# Designing a minibinder for a Bacteroidales lipoyl-binding domain-containing protein

The surface covered by this binder runs from an exposed strand, across a short helix and a long loop, to a patch of mixed hydrophobic and acidic side chains. It belongs to a lipoyl-binding domain-containing protein from Bacteroidales. All structures and binding effects here are computed predictions, not experimental results.

Target sequence: MSNTKYEKLQIDGVEYKTTFTSKWINRKKWEEPNLNLIESHIPGTILNINVKEGQEVEADDVLLTLQAMKMNNKITAPFSAKIKKIYVKAGDQIAKDTLMIELEE

Starting binder, 93 residues: GVINIGGPDGVPVITEDPQGNTMTLIFPNENPPPPRENVLRTIRIVRPLLPERDVRRLFRLFDRLRRERMPPERLEMRMIARIGAYLLRAALQ

Computed backbone of the complex, before any changes:
Amino acid sequence: MSNTKYEKLQIDGVEYKTTFTSKWINRKKWEEPNLNLIESHIPGTILNINVKEGQEVEADDVLLTLQAMKMNNKITAPFSAKIKKIYVKAGDQIAKDTLMIELEE
Amino acid sequence: GVINIGGPDGVPVITEDPQGNTMTLIFPNENPPPPRENVLRTIRIVRPLLPERDVRRLFRLFDRLRRERMPPERLEMRMIARIGAYLLRAALQ
Repeated sequence: MSNTKYEKLQIDGVEYKTTFTSKWINRKKWEEPNLNLIESHIPGTILNINVKEGQEVEADDVLLTLQAMKMNNKITAPFSAKIKKIYVKAGDQIAKDTLMIELEE
Repeated sequence: GVINIGGPDGVPVITEDPQGNTMTLIFPNENPPPPRENVLRTIRIVRPLLPERDVRRLFRLFDRLRRERMPPERLEMRMIARIGAYLLRAALQ
């Protein structure tokens, strides 16, 4: 058998075991992206911005609303951070991969 | 149960409880997302299958492990294990 790694964890008294095979372990080959950059993955229009520069946010806090593909998409914080800079404003039409907000830890 | 988010030649990751119930997440083999991006992608895809409380716990764990400067590959494995456990628990309730 090839290299196999396990993660064990206990949740509310129950022990779970997760198995990662060698196929998983050998699949990675790239650089880590900068997770402090909040980019739009789709084109759309900024409807409103719920935060200000300097504001502290928690994971899952709403940062802004992006209208795309006939839906209002709430863009949330991926982790606790401080808003470093906001590059967009309400009413902006933005392209795919546009930087919208920069976070700082 | 099996949740395939990696396509036909995917990479399985299997979570098991003490009774032998399993949850298998299948990830992309070719051109996989970066480790921490893969975690966030996974949470977003499986979010409808989890209580919102567990989703918030996942984001908070991600945040904590990042602040502790855990190597991205290790963080990915730790987070995927937690996601698998939450999915398995949710599926049995």

Each candidate is made from, and compared with, the working design, meaning the best one so far. Mutations always refer to the binder.

1. Problem: Binder Pro12 grazes target Thr19 and Thr21, while binder Arg36 lies against target Leu35 and forms a salt bridge with Glu32. What does P12V/R36Y do? Solution: Predicted affinity falls sharply. The candidate has no reliable placement on the target, so contacts cannot show which mutation is responsible. The starting design stays.

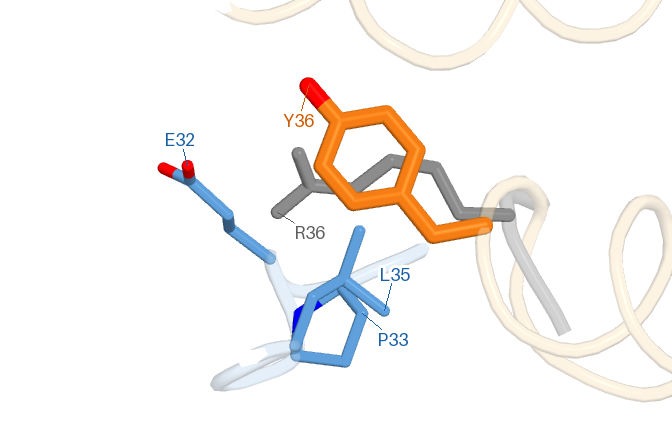
R36Y beside target Glu32, Pro33 and Leu35, with the old side chain gray, the new one orange and target residues blue. The close-ups each come from a single predicted structure, whose polar contacts are dashed; only those that persist from model to model count as bonds in the text.

2. Problem: Phe59, in the binder's second helix, rests on target Ala59 and Asp60. What comes of adding a hydroxyl with F59Y? Solution: Predicted binding is essentially unchanged, and the mutation is not kept. Tyr59 finds no steady contact, and the salt bridge from binder Arg47 to target Asp60 is among the interactions lost elsewhere. The contacts do not explain why this costs so little.

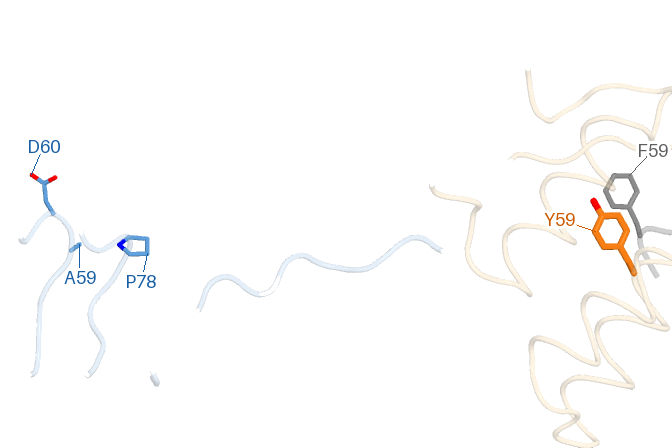
F59Y near target Ala59, Asp60 and Pro78.

3. Problem: Asp17, in the binder's second strand, leans on target Tyr16. How does D17E fare? Solution: Predicted binding is weaker, and the candidate is dropped. No dependable binding geometry emerges. Since the charge is the same, the shorter side chain may simply fit this end of the strand better.

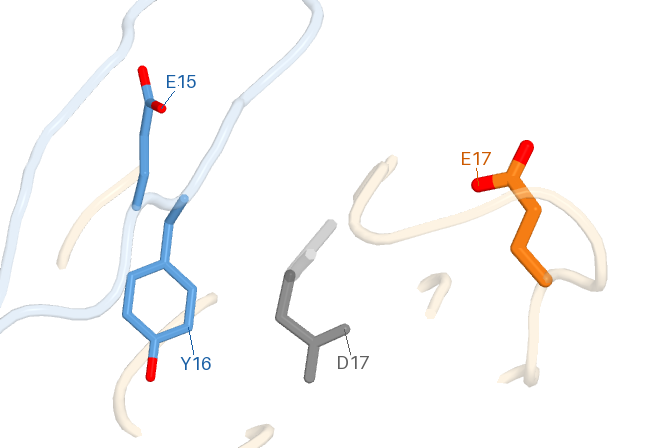
D17E, laid onto the working design's pose, with target Glu15 and Tyr16.

4. Problem: The backbone of binder Gly10 hydrogen-bonds to target Lys23. In the binder's third helix, Met77 touches target Lys5 and Phe20, and Ala85 touches target Tyr16. What follows from G10E/M77R/A85L? Solution: The candidate underperforms in silico and is set aside. Its placement is uncertain. Lost loop flexibility, a charge near target Lys5 and crowding at Tyr16 are all possible causes.

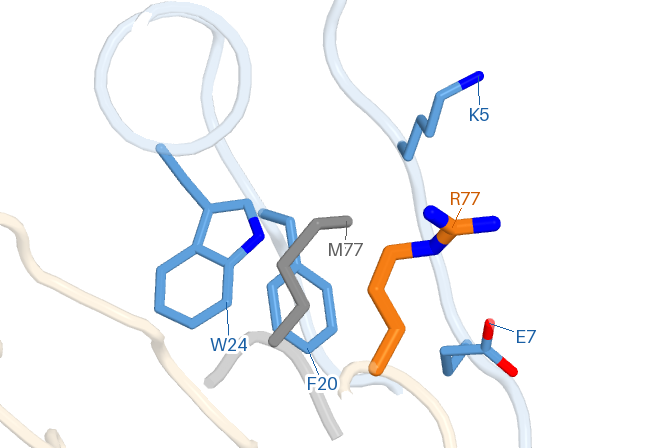
M77R among target Lys5, Glu7, Phe20 and Trp24.

5. Problem: Pro34, in the loop before the binder's first helix, sits against target Trp30 and Pro33. What is the effect of P34G? Solution: Predicted affinity rises, and this becomes the working design. Gly34 only brushes target Trp30 and Glu32, but binder Glu37 now meets target Pro33. Exchanging rigid proline for flexible glycine may let the start of the helix settle against the target's loop.

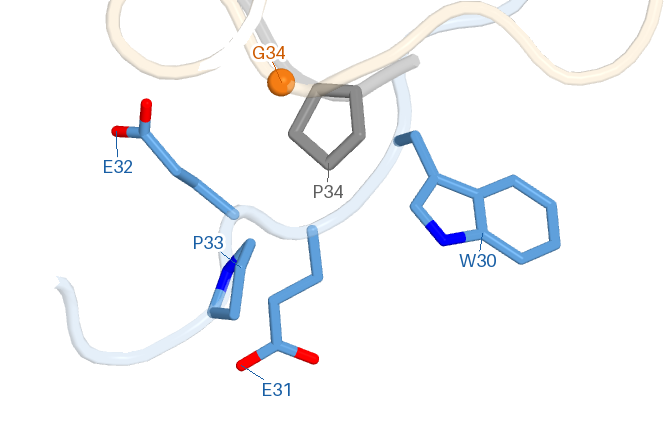
P34G alongside target Trp30, Glu31, Glu32 and Pro33.

6. Problem: Binder Pro33 has no steady partner, Arg36 holds target Glu32 by a salt bridge and a backbone hydrogen bond, and binder Phe59 contacts target Ala59 and Asp60. How does P33H/R36L/F59Y compare? Solution: Predicted binding is improved, and all three mutations are carried forward. His33 skims target Trp30 and Glu31. Leu36 gives up the salt bridge, keeps the backbone bond and adds packing with target Leu35, while Tyr59 extends to target Pro78. Hydrogen bonds also appear from binder Asn31 to target Trp30 and from binder Arg44 to target His41. Better hydrophobic fit is a plausible reason, but no single mutation earns the credit, and F59Y alone is neutral in candidate 2.

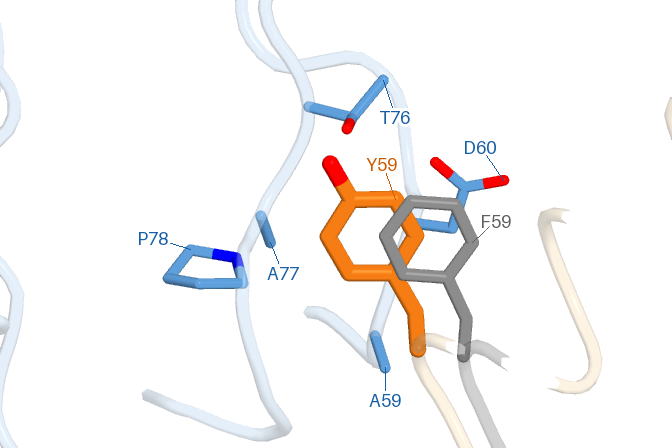
F59Y with target Ala59, Asp60, Thr76, Ala77 and Pro78.

7. Problem: Binder Arg60 scarcely reaches target Ala59, whereas binder Met77 nestles against target Lys5, Phe20 and Ile25. What happens with R60V/M77Y? Solution: Predicted binding is much weaker, so neither is kept. Val60 remains peripheral, and Tyr77 trades target Ile25 for Trp24. Binder Arg78 loses its salt bridge to target Glu7, and binder Arg44 its bond to target His41. A rigid ring may fit less well than pliable methionine, though R60V could also contribute.

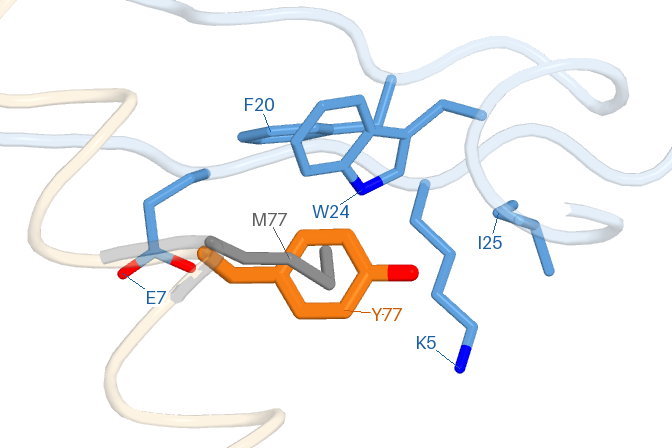
M77Y amid target Lys5, Glu7, Phe20, Trp24 and Ile25.

8. Problem: Three binder residues make only glancing contact: Pro12 with target Thr19, Asn38 with target Trp24 and Arg27, and Arg56 with target Asp60. What does P12A/N38D/R56L bring? Solution: Predicted affinity falls steeply, and the working design stands. With no trustworthy placement, the cause is unclear. Residues that hardly touch the target may still support the binder's own shape.

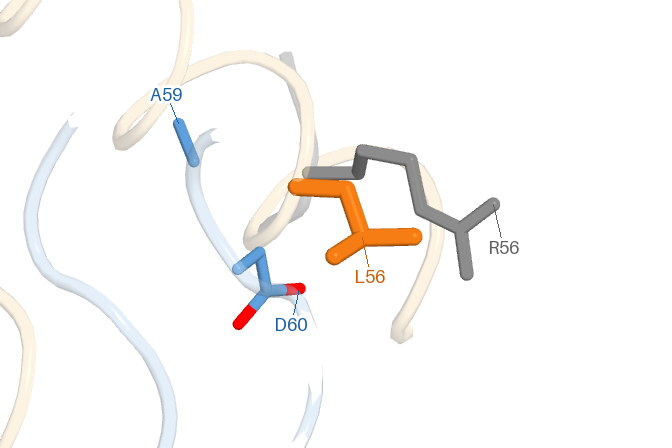
R56L, overlaid on the working design's pose, near target Ala59 and Asp60.

9. Problem: Binder Asn29 lightly touches target Lys23 and Arg27, as binder Phe62 does target Leu35, Pro78 and Phe79. Binder Asp63 lies on target Phe79 and hydrogen-bonds to Ser80. How does N29T/F62L/D63E perform? Solution: It underperforms badly in silico and is discarded. Thr29 keeps the light contacts, but Leu62 and Glu63 have no steady partner, and binder Asn31 and Leu36 lose their backbone bonds to the target. Glutamate may be too long to bond with target Ser80, although the missing aromatic ring could matter too.

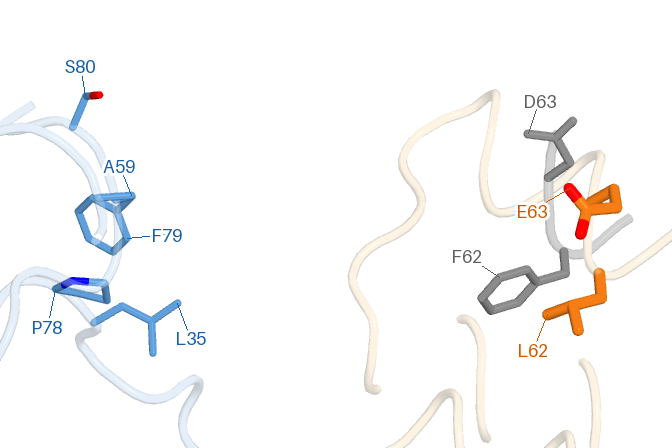
F62L/D63E facing target Leu35, Ala59, Pro78, Phe79 and Ser80.

10. Problem: Binder Glu16 pairs backbone to backbone with target Lys17, and binder Leu36 engages target Glu32 and Leu35. What results from E16S/L36Y? Solution: Predicted binding is greatly reduced, and both are dropped. Tyr36 retains leucine's contacts, but the binder shifts. Ser16 loses the pairing, binder Gly10 lets go of target Lys23, and binder Val11 leaves target Lys23 and Trp24. This suggests a disturbed strand, whether through serine itself or through the bulkier tyrosine tilting the binder.

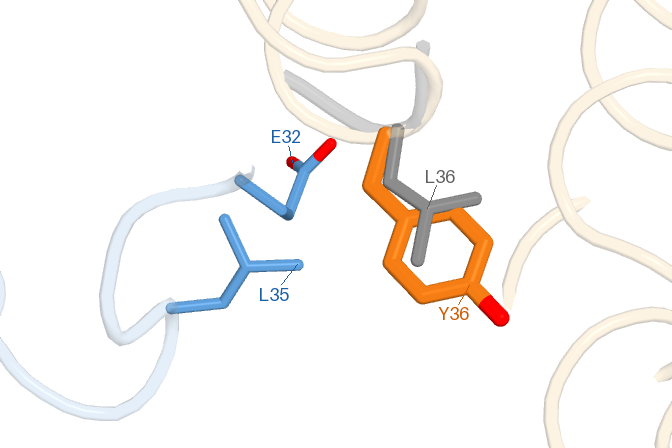
L36Y next to target Glu32 and Leu35.

11. Problem: Binder Glu16 pairs with target Lys17, and binder Glu30 grazes target Lys28 and Trp30. Binder Glu76 touches target Trp24 and forms a salt bridge with Arg27. What does E16P/E30Q/E76Q do? Solution: Predicted affinity falls a long way, leaving the working design in place. No reliable complex emerges. Proline lacks the amide hydrogen used in strand pairing and glutamine cannot form a salt bridge, so either could contribute.

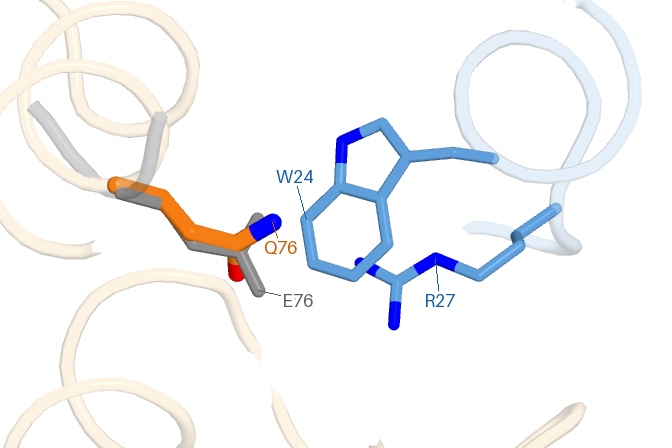
E76Q, superimposed on the working design's pose, with target Trp24 and Arg27.

12. Problem: Gly10, in the loop before the binder's second strand, bonds through its backbone to target Lys23. How does G10P fare? Solution: Predicted binding is far weaker, so glycine stays. The bond survives, and binder Glu30 even gains a salt bridge to target Lys28, so contacts do not explain the result. Proline may strain this loop.

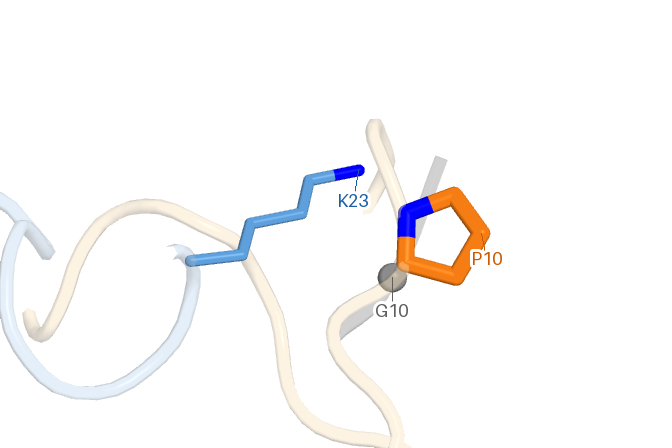
G10P beside target Lys23.

13. Problem: Binder Ile14 pairs its backbone with that of target Thr19. Binder Asp9 just reaches target Lys23, and binder His33 brushes target Trp30 and Glu31. What comes of D9I/I14S/H33Y? Solution: The candidate underperforms by a wide margin in silico and is not kept. Its position on the target is unresolved. Serine favors strands less than isoleucine and might loosen the pairing, but its effect is not isolated.

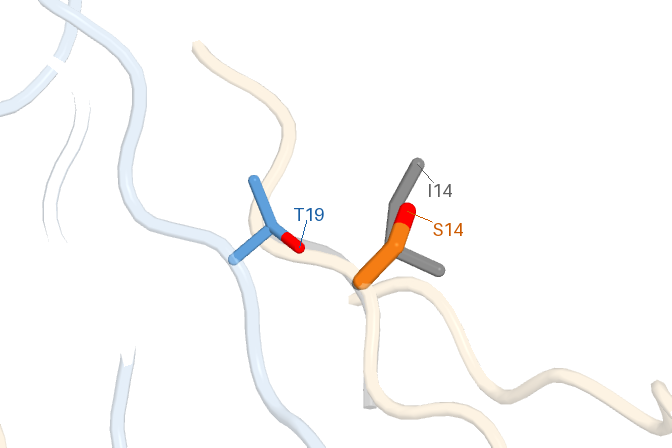
I14S opposite target Thr19.

14. Problem: Binder Val13 sits against target Phe20 and Trp24, and binder Arg89 forms a salt bridge with target Asp12. What is the effect of V13T/R89D? Solution: Predicted binding is sharply reduced, and the pair is rejected. Thr13 has no steady contact, binder Gly10 and Val11 lose contacts too, and Asp89 merely grazes target Tyr16. Both a hydroxyl facing aromatic rings and an acid facing an acid are plausible penalties.

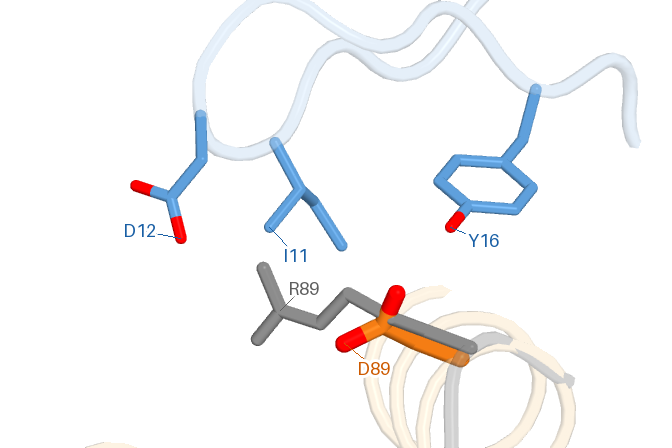
R89D near target Ile11, Asp12 and Tyr16.

15. Problem: Binder Pro32 skims target Trp30, binder Arg44 hydrogen-bonds to target His41, and binder Met77 contacts target Lys5, Phe20 and Ile25. How does P32Y/R44N/M77W compare? Solution: Predicted affinity falls heavily, and none is retained. Tyr32 engages target Arg27 and Trp30, but Asn44 loses target His41, and Trp77 exchanges target Ile25 for Trp24. Binder Asn31 and Leu36 also lose their backbone bonds. The resemblance to M77Y suggests that rings suit position 77 poorly, though asparagine's short reach may matter as much.

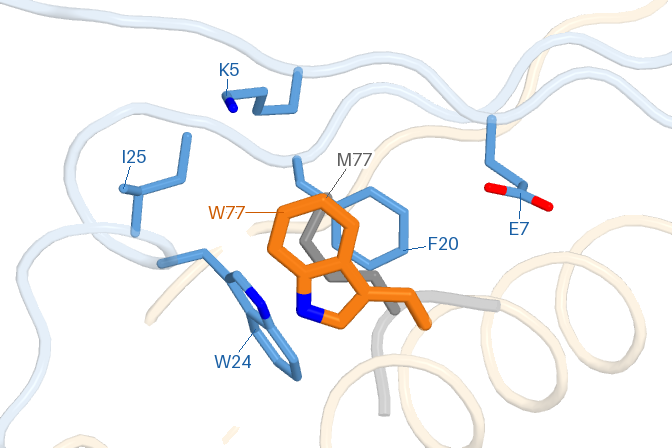
M77W among target Lys5, Glu7, Phe20, Trp24 and Ile25.

16. Problem: Leu40, in the binder's first helix, rests on target Pro78. What happens with L40G? Solution: Predicted binding is much weaker, so leucine stays. Gly40 makes no steady contact, and binder Asn31 and Leu36 release target Trp30 and Glu32, respectively. Glycine probably both removes a hydrophobic anchor and destabilizes the helix.

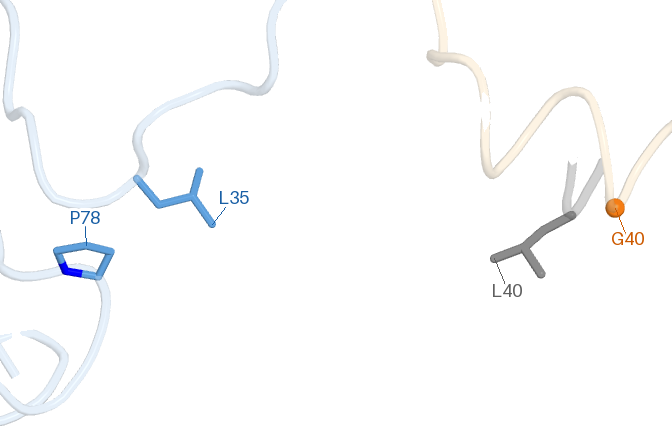
L40G with target Leu35 and Pro78.

17. Problem: The backbone of binder loop residue Asn31 hydrogen-bonds to target Trp30, while Arg74, in the binder's third helix, has no steady target contact. What does N31G/R74E do? Solution: It outperforms the working design in silico and replaces it. Gly31 only brushes target Trp30, Glu74 has no steady partner, and the third helix loses some packing with target Leu9 and Ile11. These changes do not explain the gain. A more relaxed loop or a more favorable charge balance might.

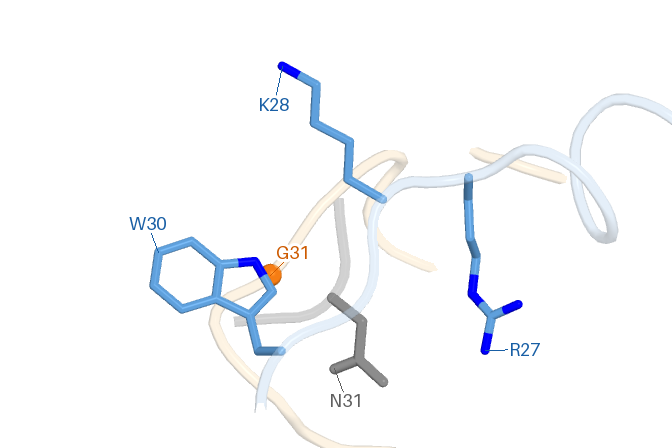
N31G near target Arg27, Lys28 and Trp30.

Candidate 17 is the best design overall. It carries N31G/P33H/P34G/R36L/F59Y/R74E, and its predicted binding is far stronger than that of the starting design.

Final sequence: GVINIGGPDGVPVITEDPQGNTMTLIFPNEGPHGPLENVLRTIRIVRPLLPERDVRRLYRLFDRLRRERMPPEELEMRMIARIGAYLLRAALQ

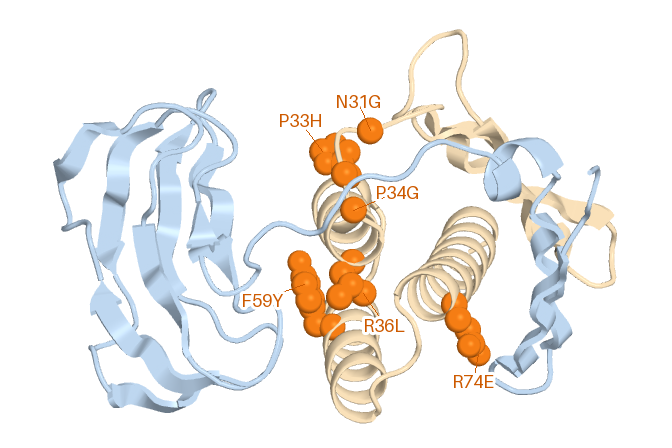
The final complex, with the target pale blue, the binder pale orange and side chains that differ from the start as orange spheres.

The predictions favor a binder that pairs a strand with the target, joining the backbones of binder Ile14 and Glu16 to target Thr19 and Lys17. Hydrophobic binder residues Val11, Val13, Phe27, Met77 and Ile80 cover the patch around target Phe20 and Trp24, and the short binder Asp17 meets target Tyr16. A second group, binder Leu36, Leu40 and Tyr59, covers target Leu35 and Pro78. Around these lie matched polar pairs: binder Asp63 with target Ser80, Arg44 with target His41, Glu76 with target Arg27, Arg78 with target Glu7, and Arg89 with target Asp12.

The predictions also favor glycine at binder loop positions 10 and 34, and possibly 31. The clearest things to avoid are proline at 10, glutamate at 17 and glycine at helical position 40. On the less certain evidence of combined mutations, they also disfavor small polar residues or proline at 13, 14 and 16, replacing Pro12, tyrosine at 36, arginine or large rings at 77, and breaking the polar pairs.